The target is a bacterial cytoplasmic protein, or possibly one domain of it.

Target sequence: MRPLRTFALGLLSTTLWLLVGEPTNAQDPVRLAPKNIKVVLENNRVRVYEVRIKPGEKIPMHSHPPHLTYSLSTARGKYSSPDGETAIGEAKPGEVFWSEAITHASENVGTTEIFALVVELKEPPKKKSK

Starting nanobody, numbered sequentially along the chain: QVQLQESGGGLVQAGGSLRLSCAASGHTFRWYNFGWFRQAPGKEREFVGAISASGSGTSYADSVKDRFTISRDNAKNTVYLEMNNLKPEDTAVYYCAARFRTISRYIEPEAYNYWGQGTQVTVSS

Predicted structure:
């Protein structure tokens, strides 16, 4: 009778196939905070989404292109830059804000849900080839 | 979280010029929209002009348009109000004010969270 031992001397050459995909925008707020953000319109000029942030909730560091914010709520947000500087932003329903491109984290430090509509500007489409 | 200090006020004859400065504290200067307001005796505080956080957007009250210029220097954390062709009706205490981001109601004093102490401008005839 031959022994039934399966030998384990083989080096398992595991070729680890790392899927190196296209660089993703890890700072895209829609990807980072899908529970807080609902895209409602997108074309080649703008991306428009609703944002809802409960009291005490945080959105981690993320980036916006130039954008407009229409506040649908009373809001009190704390915004943090990558170098740790902070600012408080307050809003009432119906207020409109303009911001240049920015990278920040945000936190609802108020007592009510932040609710806003964000309109992100896209780069103009490239001209078609000559 | 920002402190503001105006300077450069004084007495000037009609037709003269002054430059006001508003020194701002902190490293978040670049995030703030700034406004200039003024208050004459017996009158309400009124909008003079505003400058966006980027510095590319400026707005002025009709009464000062083409005579006053707002600028900002991010390296010095300072906002300026250059006032030319001054008139006796420009006599007032001038206030610098700041708010995080540019807001649609930027002409309203209530939109601003931080205020300086004011600097007196007196224009004699």
């Amino acid at each position: 009778m031959r022994p039934l031992r399966t030998f384990a001397l083989g080096l398992l050459s595991t070729t680890l196939w790392l899927l190196v995909g296209e660089p993703t925008n890890a700072q895209d707020p829609v990807r980072l905070a899908p529970k807080n953000i609902k895209v409602v319109l997108e074309n080649n000029r703008v991306r428009v989404y609703e944002v809802r942030i409960k009291p005490g909730e945080k959105i981690p560091m993320h980036s916006h292109p130039p954008h407009l914010t229409y506040s649908l709520s009373t809001a009190r947000g704390k915004y943090s830059s990558p170098d740790g500087e902070t600012a408080i932003g307050e809003a009432k329903p119906g207020e409109v804000f303009w911001s240049e491109a920015i990278t920040h984290a945000s936190e609802n430090v108020g007592t009510t849900e932040i609710f806003a509509l964000v309109v992100e500007l896209k780069e103009p489409p490239k001209k078609k080839s000559k | 979280q920002v402190q503001l200090q105006e300077s450069g006020g004084g007495l000037v004859q009609a037709g003269g010029s002054l430059r006001l400065s508003c020194a701002a504290s902190g490293h978040t200067f670049r995030w703030y929209n700034f406004g200039w307001f003024r208050q004459a005796p017996g009158k309400e505080r009124e909008f003079v002009g505003a400058i966006s956080a980027s510095g590319s957007g400026t707005s002025y009250a009709d009464s000062v348009k083409d005579r006053f210029t707002i600028s900002r220097d991010n390296a010095k954390n300072t906002v300026y109000l250059e006032m030319n062709n001054l008139k006796p009706e420009d006599t007032a205490v001038y206030y610098c004010a700041a708010r995080f981001r540019t807001i649609s109601r930027y002409i309203e004093p209530e939109a601003y969270n931080y205020w300086g102490q004011g600097t007196q401008v007196t224009v004699s005839s």

All structures and effects on binding described here are computer predictions, not measurements.

## Trial 1: S104I and N113K

Both changes fall in the binder's CDR3. Ser104 pairs backbone to backbone with target Val96 and also hydrogen-bonds to that backbone through its side chain, while Asn113 hydrogen-bonds to target Glu90.

Computed binding goes down, and the starting design remains the parent. The variant has no reliable pose. Isoleucine lacks serine's hydroxyl, but either change could be responsible.

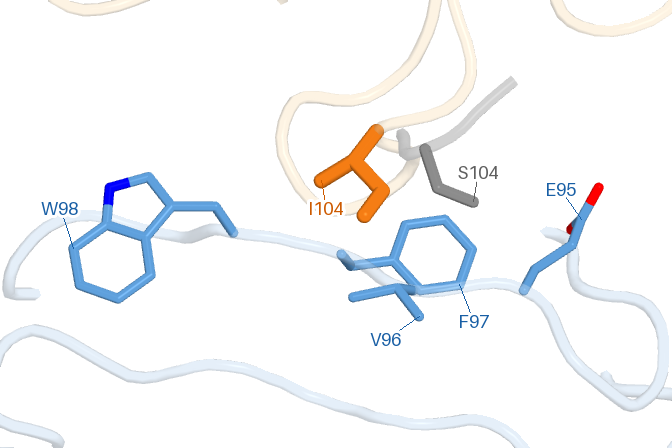
S104I overlaid on the parent's pose near target Glu95 to Trp98, with the old side chain gray, the new one orange and target residues blue. These views use one predicted model apiece and draw its polar contacts as dashes; the text follows the consensus of the predictions, so the two can differ.

## Trial 2: F100L

Phe100, in CDR3, rests against target Tyr79, Ala87, Ile88 and Gly89.

With leucine, computed binding drops. The variant cannot be placed confidently, but a smaller, branched side chain probably covers this patch less well than a flat ring.

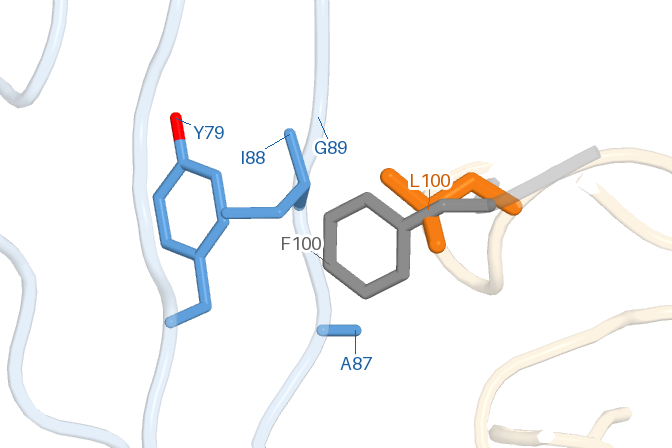
F100L beside target Tyr79, Ala87, Ile88 and Gly89.

## Trial 3: R101I and N113R

In CDR3, Arg101 hydrogen-bonds to target Ser99, and Asn113 to target Glu90.

The pair lowers computed binding, and the pose is uncertain. Both variants with a positive residue at 113 have fallen short despite the nearby glutamate, though each carries another change.

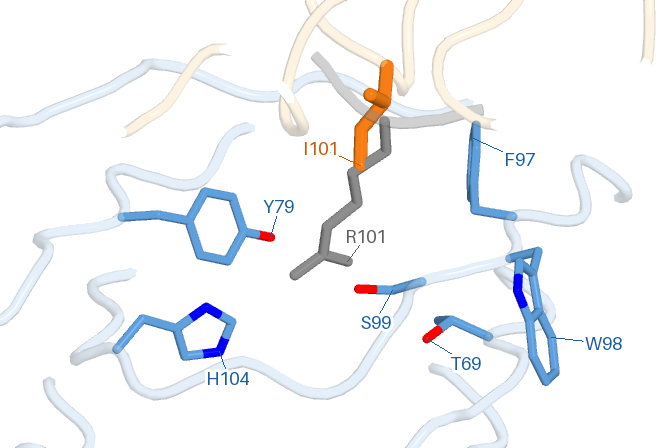
R101I among target residues including Tyr79, Phe97 and Ser99.

## Trial 4: S104D

Ser104, whose hydroxyl bonds to the backbone of target Val96, now changes alone.

Computed binding goes down, again without a trustworthy pose. Aspartate is larger, cannot donate a hydrogen bond and brings negative charge near target Glu95, any of which could matter.

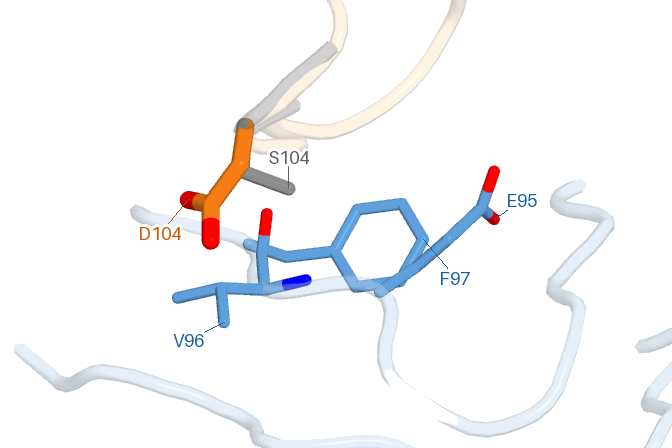
S104D overlaid on the parent's pose beside target Glu95, Val96 and Phe97.

## Trial 5: T28M and I103G

Thr28 in CDR1 touches target Glu85 and Thr86. Ile103 in CDR3 lies against target Glu95 and Phe97.

Computed binding goes up sharply, and this variant becomes the parent. Met28 extends its reach to target Ser81 and Ala87, while Gly103 only grazes Glu95 to Phe97. Binder Arg101 gains contact with target Phe97, and Arg105 with target Lys92. Binder Arg30 loses its salt bridge to Glu85, and Trp31 leaves target Tyr79 and Ser80.

Methionine may cover more surface while glycine lets CDR3 settle against the target strand, but their contributions cannot be separated.

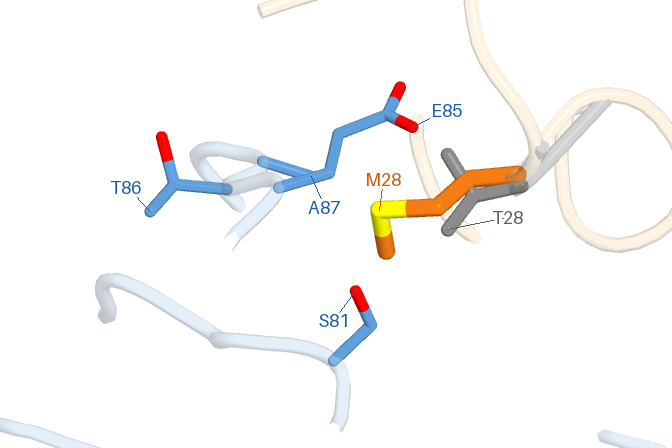
T28M beside target Ser81, Glu85, Thr86 and Ala87, with the old binder overlaid on the new pose.

## Trial 6: R30K and Y114F

Arg30 in CDR1 now has no lasting contact. Tyr114 in CDR3 hydrogen-bonds to the backbone of target Ile88.

Computed binding is essentially unchanged, so the parent stays. Neither new residue holds a steady contact, which suggests the tyrosine's hydrogen bond contributes little.

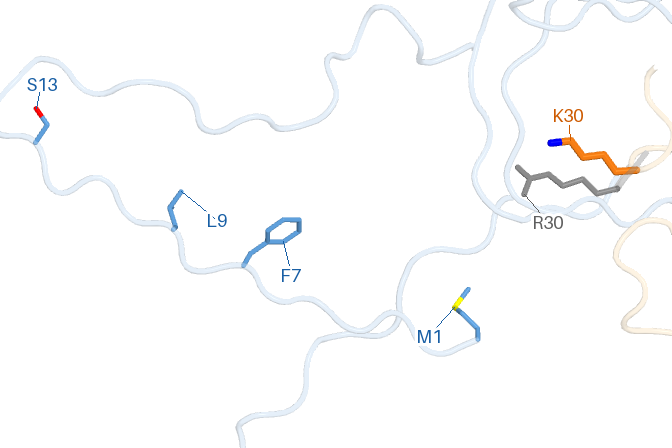
R30K with target Met1, Phe7, Leu9 and Ser13.

## Trial 7: F100Y and I107T

In this parent, Phe100 sits against target Tyr79, Ala87 and Ile102. Ile107, also in CDR3, makes no steady contact.

Computed binding rises, and both changes are carried forward. Tyr100 keeps the ring's contacts and also touches and hydrogen-bonds to target His104, while Thr107 stays uninvolved. The added hydroxyl is the likelier cause, although it is not tested alone.

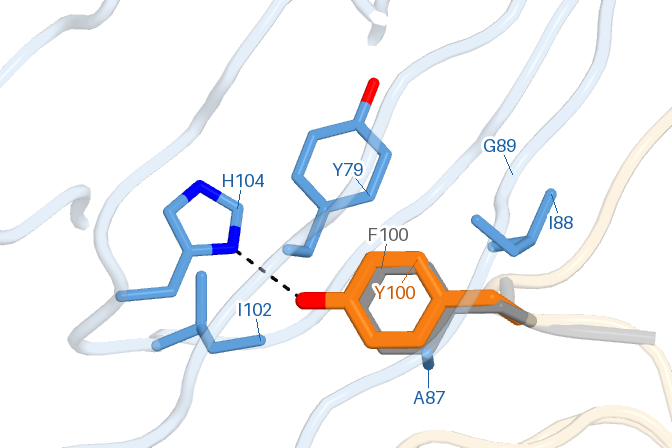
F100Y among target residues including Tyr79, Ala87, Ile102 and His104.

## Trial 8: G26P and R101V

Gly26 in CDR1 brushes target Glu85, and Arg101 lies on target Phe97.

A large fall in computed binding follows. Val101 touches target Phe97 and Ser99, but Pro26 has no stable contact, and neighboring His27 trades its backbone hydrogen bond to Glu85 for simple packing. Proline may constrain CDR1 awkwardly, or valine may be a poor substitute for the long arginine.

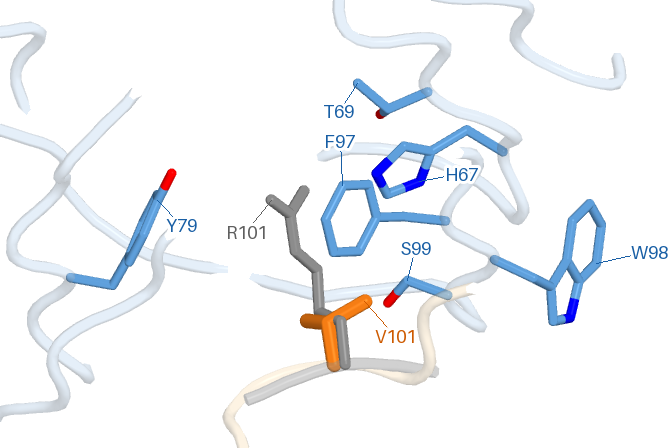
R101V near target residues including Tyr79, Phe97 and Ser99.

## Trial 9: Y100W and R101G

Tyr100 contacts target Tyr79, Ala87, Ile102 and His104, hydrogen-bonding to the histidine. Arg101 rests on target Phe97.

Computed binding goes down steeply. The pose shifts, Trp100 retains only Tyr79 and Ala87, and Gly101 holds no contact. Binder His27 also loses its hydrogen bond to target Asp83. A bulkier ring without the hydroxyl may fit badly, and removing the arginine may compound the loss.

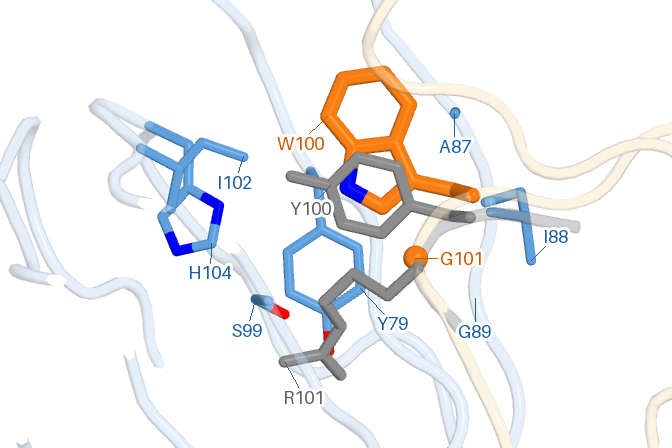
Y100W and R101G near target Tyr79, Ala87, Ser99 and His104.

## Trial 10: R99D and N113L

Arg99 in CDR3 forms a salt bridge with target Glu95, hydrogen-bonds to the backbone of Glu90 and leans on Phe97. Asn113 also bonds to target Glu90.

These changes cut computed binding heavily. Asp99 loses all of arginine's contacts, and Leu113 touches target Ile88 instead of Glu90. In CDR1, His27 loses its bonds to target Asp83 and Glu85, and Tyr32 leaves target Ala87. A negative charge near the target's glutamates is the likely problem, though the leucine may contribute.

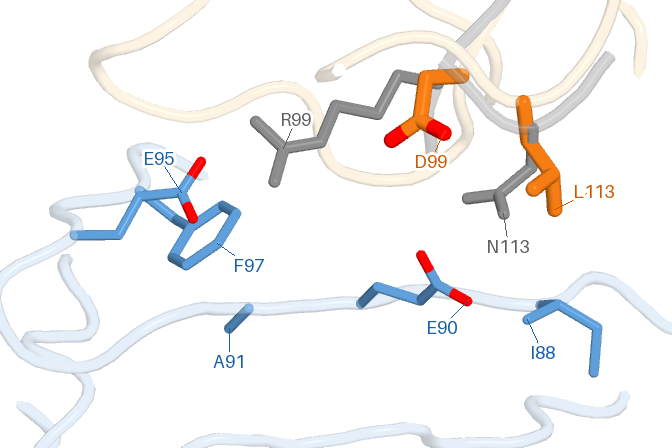
R99D and N113L near target Ile88, Glu90, Glu95 and Phe97.

## Trial 11: S104F

Ser104 still bonds to target Val96 through both its backbone and its hydroxyl.

Phenylalanine sends computed binding far down, and no dependable pose emerges. Together with the aspartate result, this suggests that the position needs a small hydrogen-bond donor.

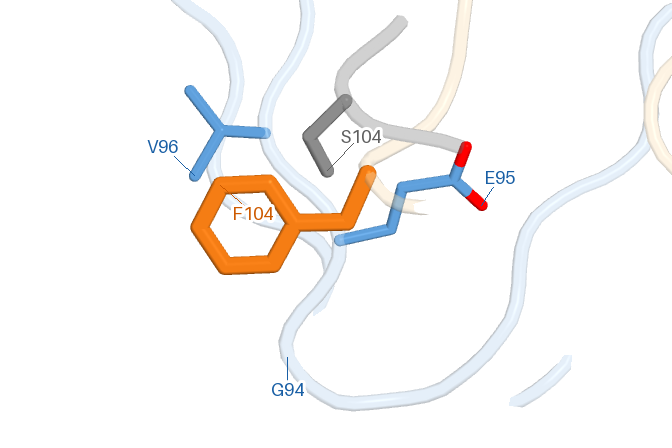
S104F overlaid on the parent's pose beside target Gly94, Glu95 and Val96.

## Trial 12: N33Q

Asn33 in CDR1 has no consistent contact with the target.

Computed binding goes up, making this the new parent. Gln33 has no steady contact either, and binder Asn113 loses its hydrogen bond to target Glu90. The contacts do not explain the gain.

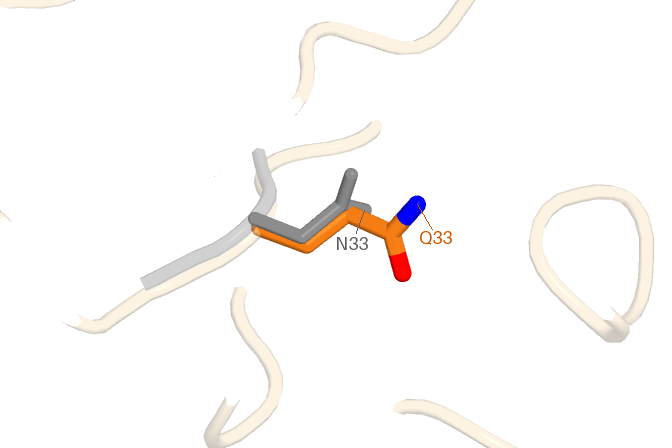
N33Q, with no target residue close enough to draw.

## Trial 13: W31Q

Trp31 in CDR1 now lies against target Ala101 and Ile102.

Computed binding holds about level, and the change is not kept. Gln31 still touches Ile102, and binder Arg101 regains contact with target Phe97. The large aromatic side chain seems dispensable in this parent.

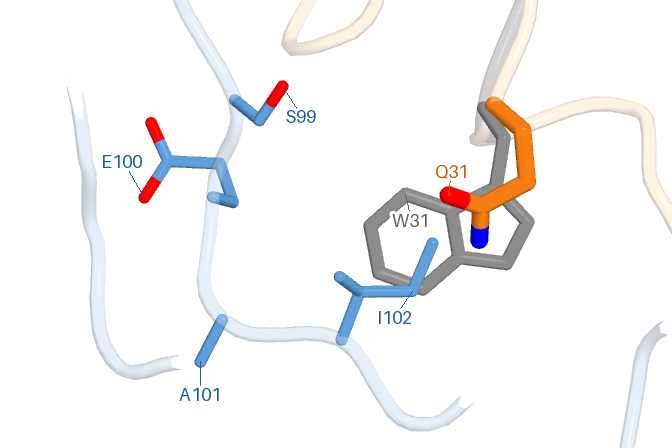
W31Q beside target Ser99, Glu100, Ala101 and Ile102.

## Trial 14: G103N

Gly103 makes only glancing contact with target Glu95, Val96 and Phe97.

Asparagine brings computed binding down. It hydrogen-bonds to Glu95 and presses on Glu95 and Phe97, but the pose moves and binder Arg105 loses its backbone hydrogen bond to Glu95. A side chain here probably interferes with the close approach of the backbones, costing more than its own contacts return.

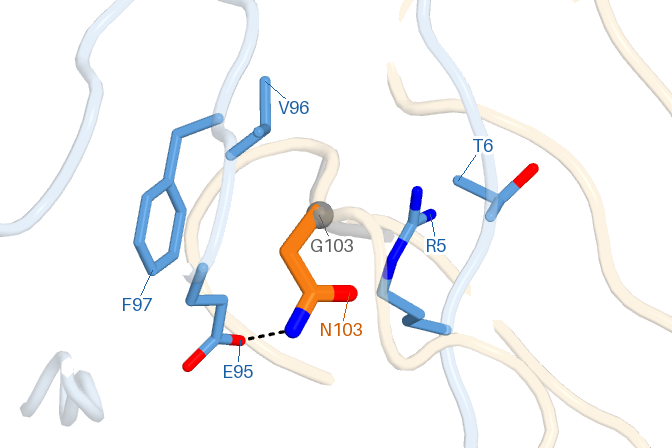
G103N near target Glu95, Val96 and Phe97, with the old binder overlaid on the new pose.

## Trial 15: S104I and R105E

Ser104 bonds to target Val96. Next along CDR3, Arg105 touches target Lys92 and holds Glu95 through a salt bridge and a backbone hydrogen bond.

The drop in computed binding is large. Ile104 scarcely reaches Val96, and Glu105 has no lasting contact. Binder Met28 and Tyr100 also lose their packing against target Ser81 and His104, respectively. Disrupted strand pairing and repulsion from Glu95 are both plausible causes.

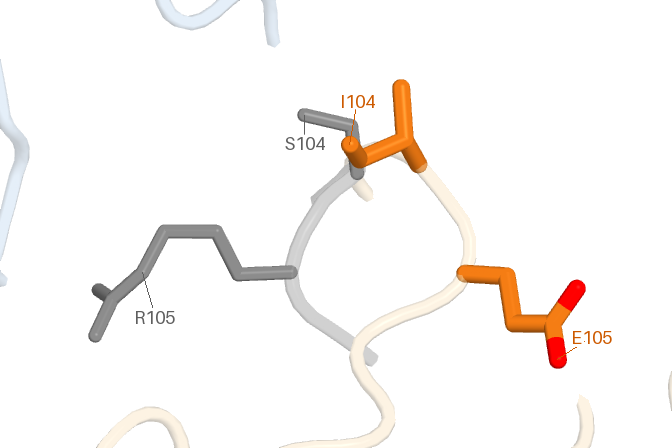
R105E and S104I, with the old binder overlaid on the new pose and no target residue close enough to draw.

## Trial 16: Y100F and T102Y

Tyr100 lies on target Tyr79 and Ala87 and hydrogen-bonds to His104. Thr102 in CDR3 pairs its backbone with that of target Trp98.

Computed binding goes down a long way. Tyr102 preserves the pairing, but Phe100 loses His104 and contacts target Ile88 and Gly89 instead. Binder His27 loses its bonds to target Asp83 and Glu85. This fits a role for the hydroxyl at 100, although the added bulk at 102 could also hurt.

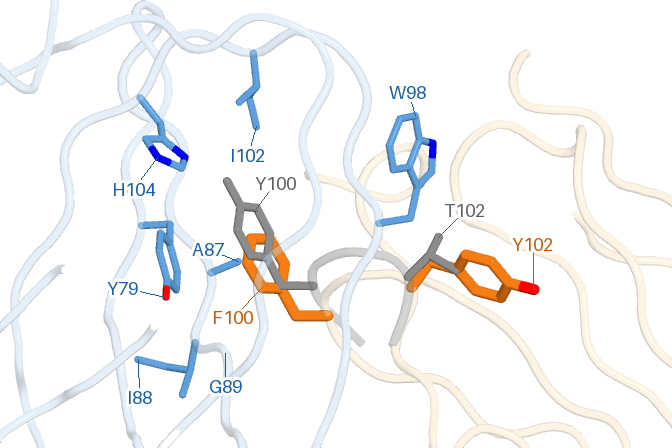
Y100F and T102Y among target residues including Tyr79, Ala87, Trp98 and His104.

## Trial 17: M28T and G103I

Both positions return to their starting residues. Met28 spans target Ser81, Glu85, Thr86 and Ala87, while Gly103 skims target Glu95 to Phe97.

Computed binding falls sharply, and the parent stays. Thr28 contacts only Glu85, adding a backbone hydrogen bond, and Ile103 lies on Glu95 and Phe97 again. Target Glu95 loses its salt bridge to binder Arg99 and its backbone bond to Arg105. As with asparagine, a side chain at 103 appears to disturb its neighbors, though losing methionine may matter too.

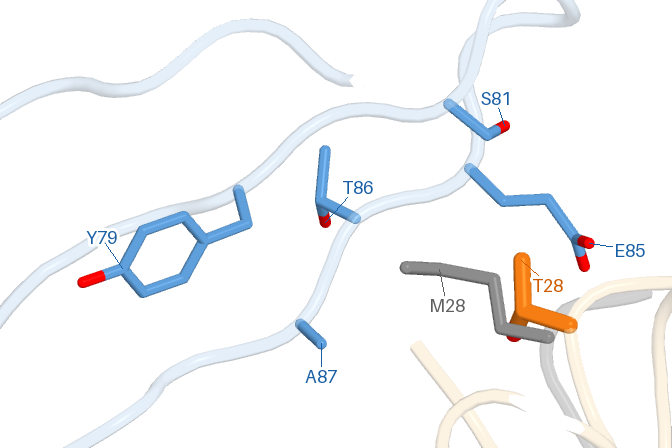
M28T near target Tyr79, Ser81, Glu85, Thr86 and Ala87.

## What the predictions favor

The best design comes from trial 12 and carries T28M, N33Q, F100Y, I103G and I107T. Its computed binding is far above the starting design's, and its interface is confidently predicted.

Final sequence: QVQLQESGGGLVQAGGSLRLSCAASGHMFRWYQFGWFRQAPGKEREFVGAISASGSGTSYADSVKDRFTISRDNAKNTVYLEMNNLKPEDTAVYYCAARYRTGSRYTEPEAYNYWGQGTQVTVSS

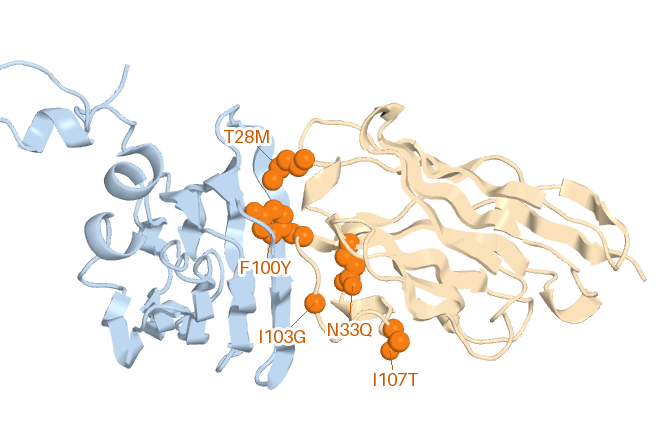
The final complex, with the target pale blue, the binder pale orange and side chains that differ from the start as orange spheres.

The predictions favor a CDR3 that pairs with the target strand from Glu95 to Trp98, through the backbones of Thr102, Ser104 and Arg105. This stretch does best with glycine at 103 and a small hydroxyl-bearing serine at 104. Binder Arg99 and Arg105 supply positive charge for target Glu95.

At binder position 100, the preference is for an aromatic ring over target Tyr79 and Ala87, ideally tyrosine, which also bonds to His104. In CDR1, the favored arrangement has His27 bonding to target Asp83 and Glu85, and a long, flexible methionine at 28 covering Ser81 and Glu85 to Ala87. Binder positions 30, 31 and 114 tolerate the substitutions tried, and the benefit of Gln33 remains unexplained.

The clearest things to avoid are leucine at 100, asparagine at 103, and bulk or negative charge at 104. Acidic residues at 99 or 105, isoleucine at 103, proline at 26 and replacements for Arg101 also look unfavorable, though each is tested only alongside another change.